A binder for this site must hold on to a surface made largely of loops, where charged and amide side chains lie among a few aromatic rings. Water already suits those polar groups, so covering them is costly unless the binder offers partners of its own. The target is a bacterial pyridoxamine 5'-phosphate oxidase N-terminal domain-containing protein, and the binder is a 93-residue helical minibinder.

Target sequence: MEKLTLETKKILNERFNKDSIIALATVQDGMPYVRNVNGFYEDSSFYVITYALSNKMKQIEKSPYVAISGDWFTAHGKGVNLGWFCADKNRNIAKKLREAFKEWIDNGHNNFDDENTCILRIELTDGVLFSHGTRYDIDFCDKSC

Starting binder: GDTPGSRAARKELRAQIKEAAEKYKEALKALRAGDDAEFAKLMAEVEAMLMALLKENLVEGKYDPKKPEDKKALLELIKFAQEIQTEAVDLLP

All structures and outcomes here are computed predictions, not measurements. Each design is compared with the working design, the best so far. Residues belong to the binder unless marked as the target's.

Should Y24→T be adopted, the target is predicted to be held more weakly. Y24, on helix 1, only grazes target H109, yet with threonine the complex cannot be modelled reliably. So light a contact hardly explains the loss.

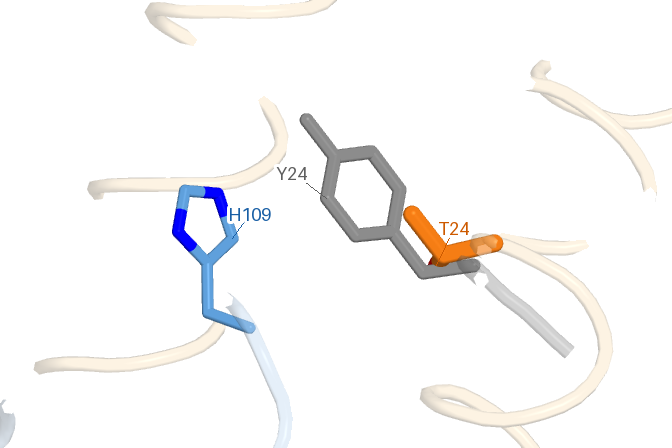
Y24→T beside target H109, with the old side chain gray, the new one orange and target residues blue. Dashes in these pictures mark polar contacts in a single prediction; the text follows the consensus of the predictions, so the two can differ.

In the D90→L variant, the modelled interaction is weakened. D90, on helix 3, forms salt bridges with target R35 and K56 and hydrogen bonds with target N55 and K56. Leucine is similar in size but uncharged, and gives no dependable pose, suggesting that this basic patch needs a carboxylate.

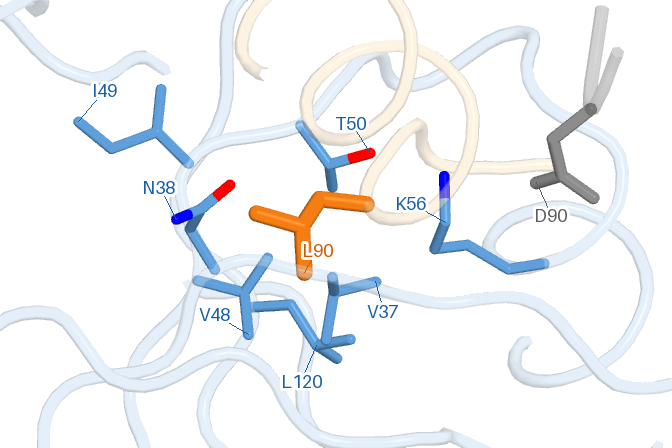
D90→L laid onto the earlier design's pose, near target N38, T50 and K56.

Swapping in A21→Y is expected to leave binding about as good. Alanine on helix 1 rests against target G108, whereas tyrosine lies against target H109, and F80 loses touch with target N107. The ring seems merely to trade contacts, and the starting binder remains the working design.

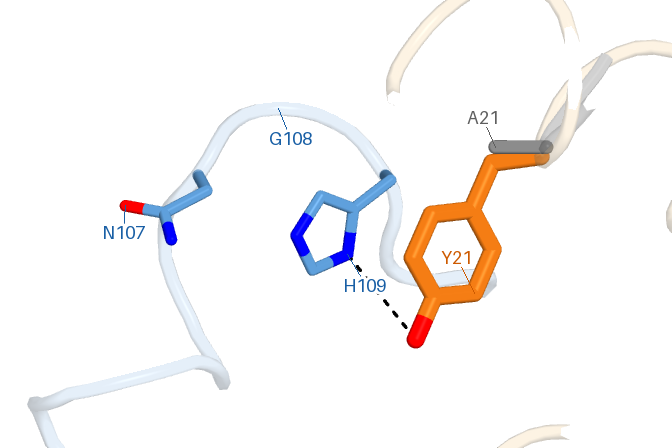
A21→Y with target N107, G108 and H109.

Applied to this binder, I84→F is predicted to be highly beneficial for binding. Isoleucine packs against target H109, while phenylalanine hydrogen-bonds to it through the backbone. Further back along helix 3, K72 and L75 now reach target E103 and the E76 backbone bonds to target N107, although R32 and L91 lose some packing. Any residue has a backbone, so the ring probably acts indirectly, changing how the helix sits. F84 enters the working design.

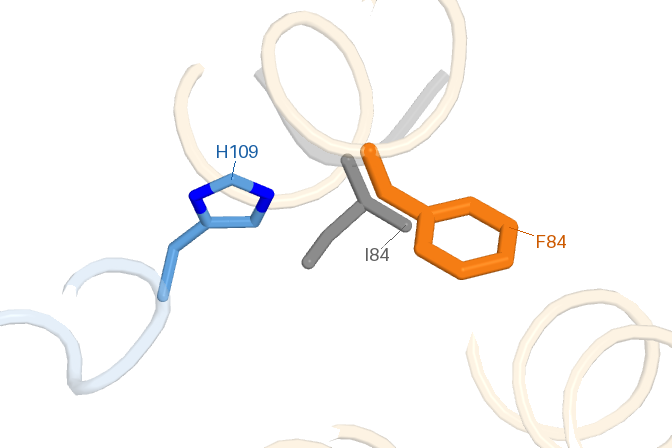
I84→F beside target H109.

With G5→A, the target is expected to be held about as tightly. Neither residue, early in helix 1, makes lasting contact with the target, and glycine stays.

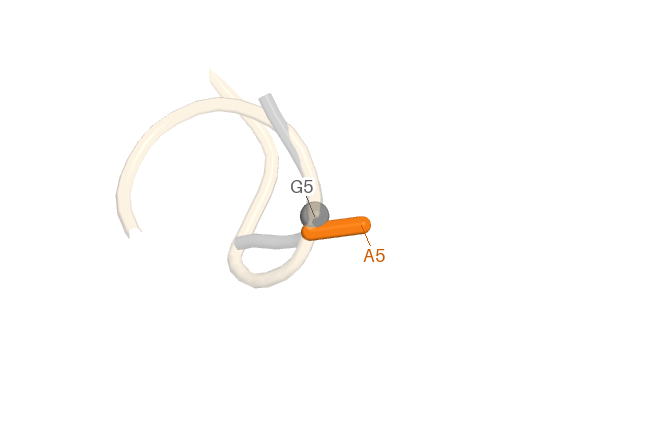
G5→A, with no target residue near enough to draw.

In the D90→Y variant, the predicted interaction is greatly weakened, and no reliable pose emerges. Tyrosine removes the charge that pairs with target R35 and K56, and its bulk may also be hard to accommodate.

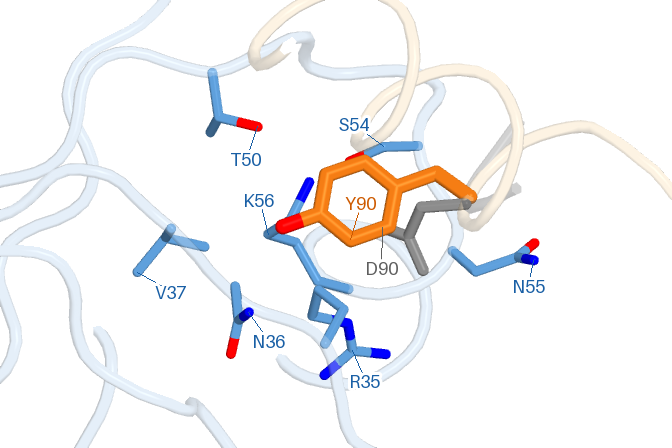
D90→Y laid onto the earlier design's pose, near target R35, N55 and K56.

Swapping in Y24→Q and D90→Q is predicted to leave a much weaker binder. Q24 replaces packing against target H109 with hydrogen bonds. Q90 keeps most of the backbone-mediated bonds to target N55 and K56 but loses the salt bridges, while Q82 and E83 also lose contacts. The missing charge is a plausible cause, though the replacements cannot be judged separately.

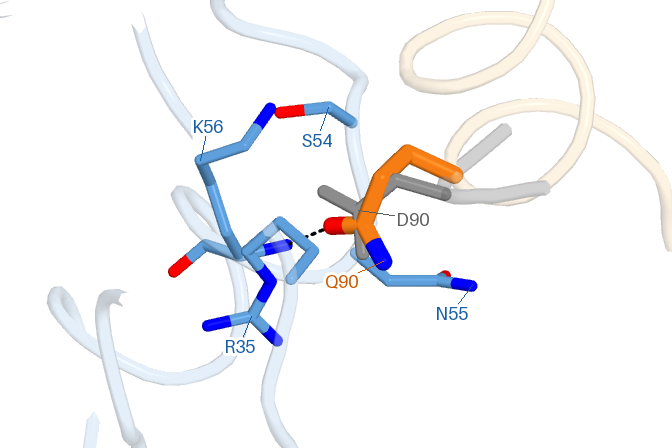
D90→Q with target R35, S54, N55 and K56.

Together, L28→F and L91→K are predicted to be detrimental to binding. Either residue at 28 leans on target Y51, but R32 loses its hydrogen bond to that tyrosine. In the binder's closing loop, K91 exchanges packing against target S54 for a bond to the backbone of target L53, and comes close to target K58. Repulsion between the lysines may contribute.

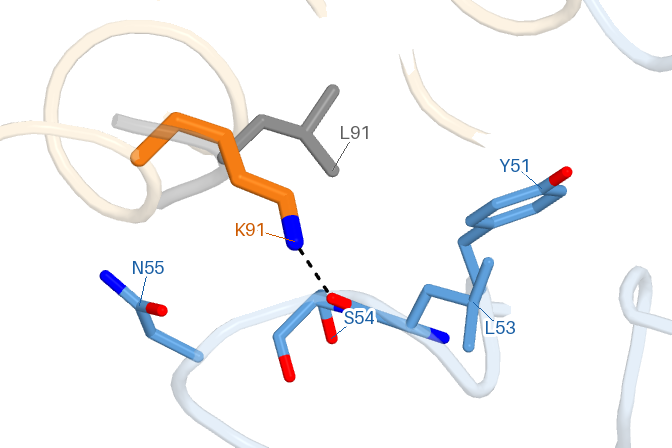
L91→K with target Y51, L53, S54 and N55.

Should L75→K be adopted, the computed grip on the target stays about the same. Lysine preserves this helix 3 position's packing against target E103 and adds a salt bridge, while K72 and D90 each give up a hydrogen bond. A salt bridge often yields little, because both charges must shed water to form it.

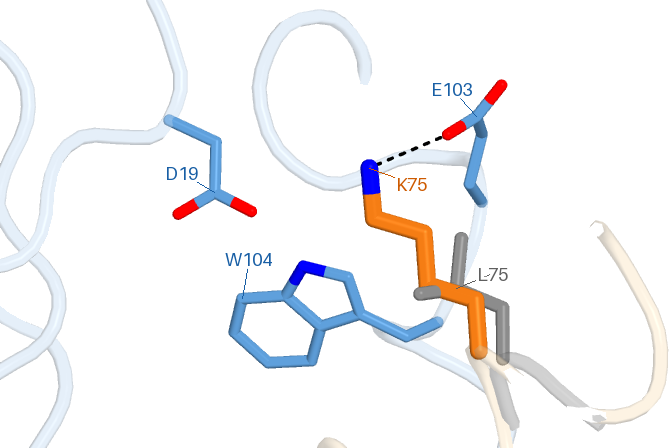
L75→K with target D19, E103 and W104.

In the K79→N variant, the modelled interaction is much weaker. From helix 3, K79 pairs with target D19, hydrogen-bonds to target N38 and lies against target W104. The shorter, neutral asparagine keeps only the tryptophan contact, and K72, L75 and E76 lose contacts too. Both reach and charge may matter here.

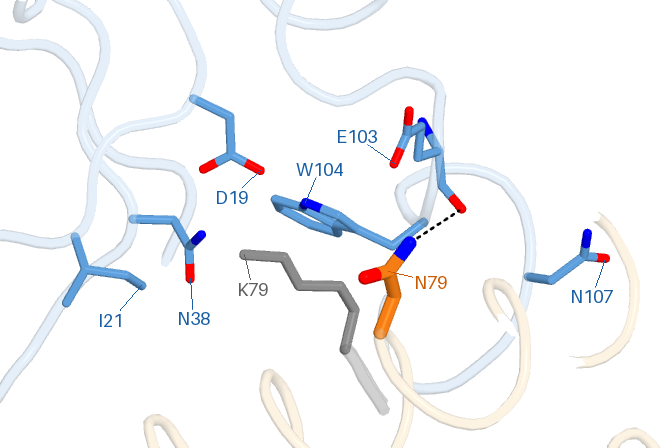
K79→N with target D19, N38 and W104.

Swapping in E83→Y and D90→H is expected to leave a far weaker binder. On helix 3, Y83 still touches target H109 but loses glutamate's contacts with target W104 and N110. H90 retains only a bond from its backbone to target N55. This fits the other losses of D90, although Y83 may share the blame. The working design still carries only I84→F.

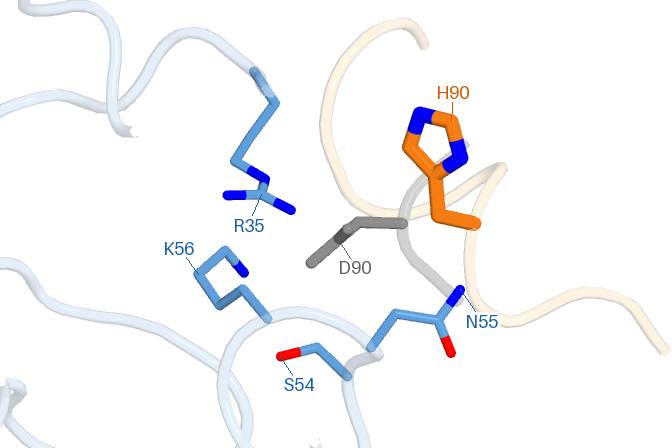
D90→H with target R35, S54, N55 and K56.

Applied to the working design, E87→D is predicted to be beneficial for binding. Glutamate, on helix 3, bonds to target T50, pairs with target K56 and touches target H109. Aspartate, one methylene shorter, trades these for a hydrogen bond to target H109. E83 now bonds to that histidine too, and T86 meets target R35 and N36, though Q82, E83 and F84 lose other hydrogen bonds. The shorter acid may let the helix settle more comfortably, and D87 is carried forward.

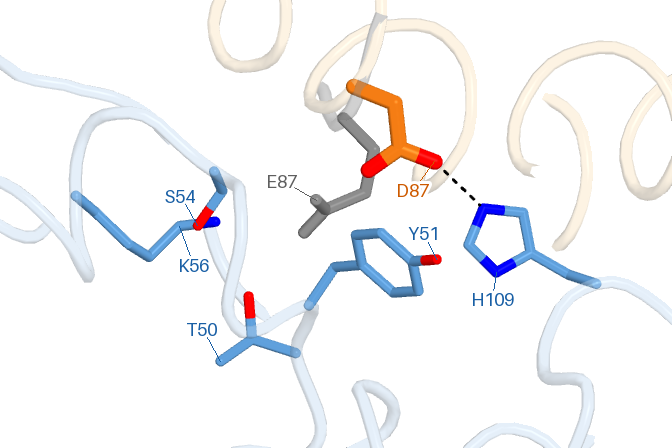
E87→D with target T50, K56 and H109.

With L75→I and E83→N, the target is predicted to be held more tightly. Isoleucine touches target E103 and W104 just as leucine does. N83 gives up target W104 and the hydrogen bond to target H109, but still rests against that histidine and gains a bond to target N38. K72 reaches the backbone of target K102, while T86 and D90 each lose a contact. More changes at 83 than at 75, but neither replacement can take sole credit. Both join the working design.

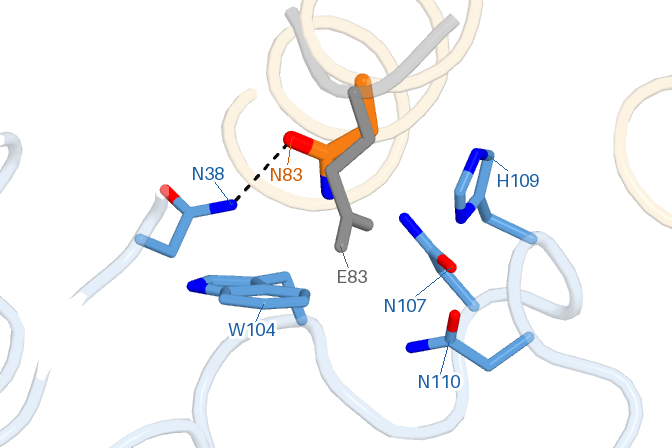
E83→N with target N38, W104 and H109.

In the variant with Y24→K and L31→F, the computed interaction is roughly preserved. K24 hydrogen-bonds to target H109 where tyrosine packs against it, so a long side chain may serve where short threonine does not. Further along helix 1, F31 meets target L53 instead of brushing target Y51. Neither is kept.

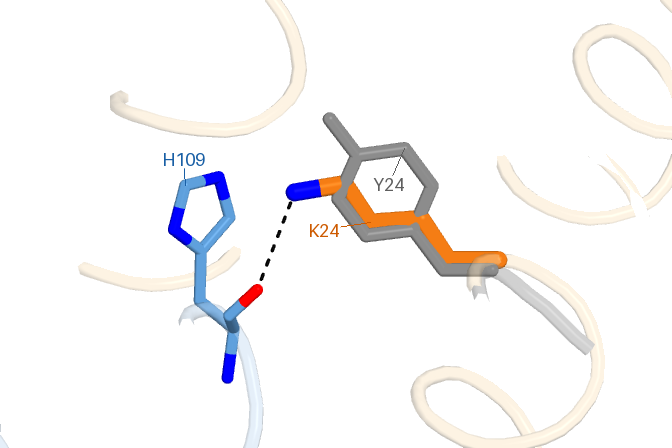
Y24→K beside target H109.

Swapping in R32→E and E76→S is predicted to leave an about equally good binder. Reversing the charge at 32, on helix 1, removes a hydrogen bond to target Y51 and a salt bridge with target D114, substituting packing against target L53. S76 stops packing against target N107 but keeps its backbone bond there. The lost contacts appear dispensable, unless the replacements offset each other. The working design is unchanged.

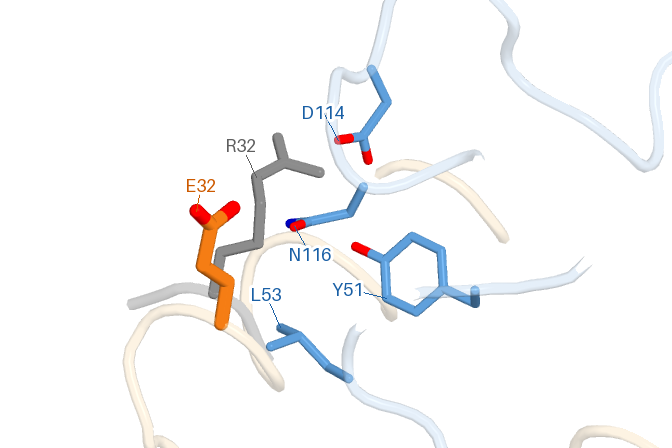
R32→E with target Y51, L53 and D114.

K79→E is predicted to be detrimental to binding. Glutamate still lies against target W104, but both it and N83 lack the earlier bonds to target N38, and its negative charge sits near target D19. K79 has no salt bridge in this working design, so lost hydrogen bonding and new repulsion are the likelier causes.

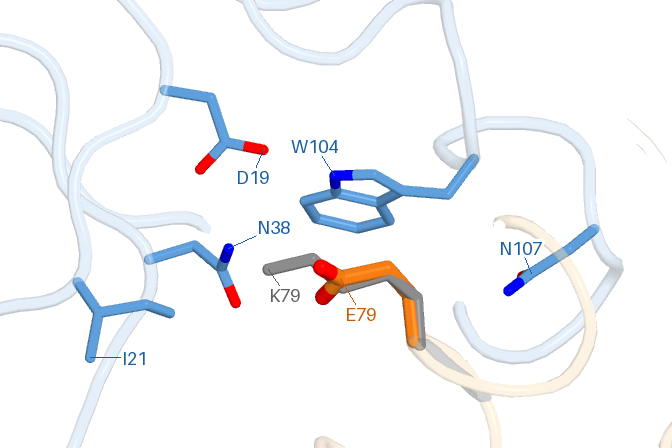
K79→E with target D19, N38 and W104.

Should A21→S and E76→D be adopted, the target is expected to be held about as tightly. Serine adds a hydrogen bond to the backbone of target G108, aspartate keeps glutamate's contacts with target N107, and K72 loses its bond to target K102. Gain and loss may cancel, and neither replacement is retained.

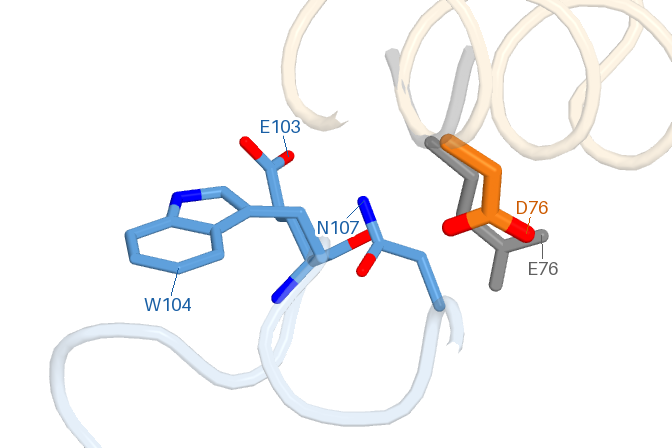
E76→D with target E103, W104 and N107.

The best design overall carries L75→I, E83→N, I84→F and E87→D, all on helix 3. Its interface is modelled with confidence, and it is predicted to bind far better than the starting binder.

Final binder: GDTPGSRAARKELRAQIKEAAEKYKEALKALRAGDDAEFAKLMAEVEAMLMALLKENLVEGKYDPKKPEDKKALIELIKFAQNFQTDAVDLLP

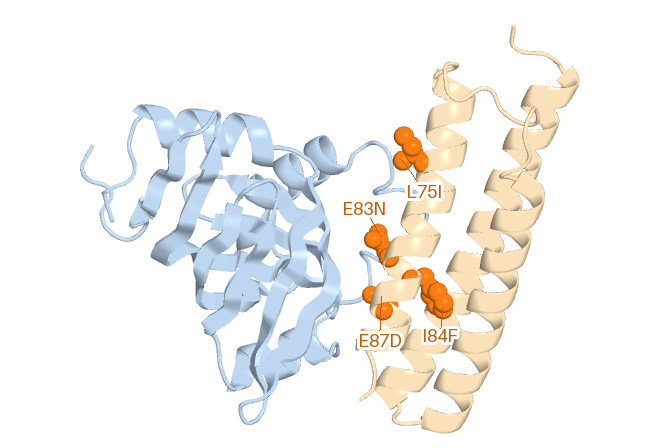
The whole final complex, with the target pale blue, the binder pale orange and side chains that differ from the start as orange spheres.

The predictions favor an interface carried mainly by helix 3. They call for aspartate at 90, facing target R35 and K56, and a long, positive lysine at 79, reaching target N38 and W104. Near target H109, they prefer phenylalanine to isoleucine at 84 and the shorter acid at 87. Asparagine at 83 and isoleucine at 75 are favored as a pair.

Helix 1 appears more tolerant, with little predicted change in binding from the variants at 5, 21, 31 and 32, although 24 seems to need a side chain longer than threonine. The predictions argue against removing the charge at 79 or 90, and against placing like charges together, such as an acid near target D19 or, less certainly, a lysine near target K58.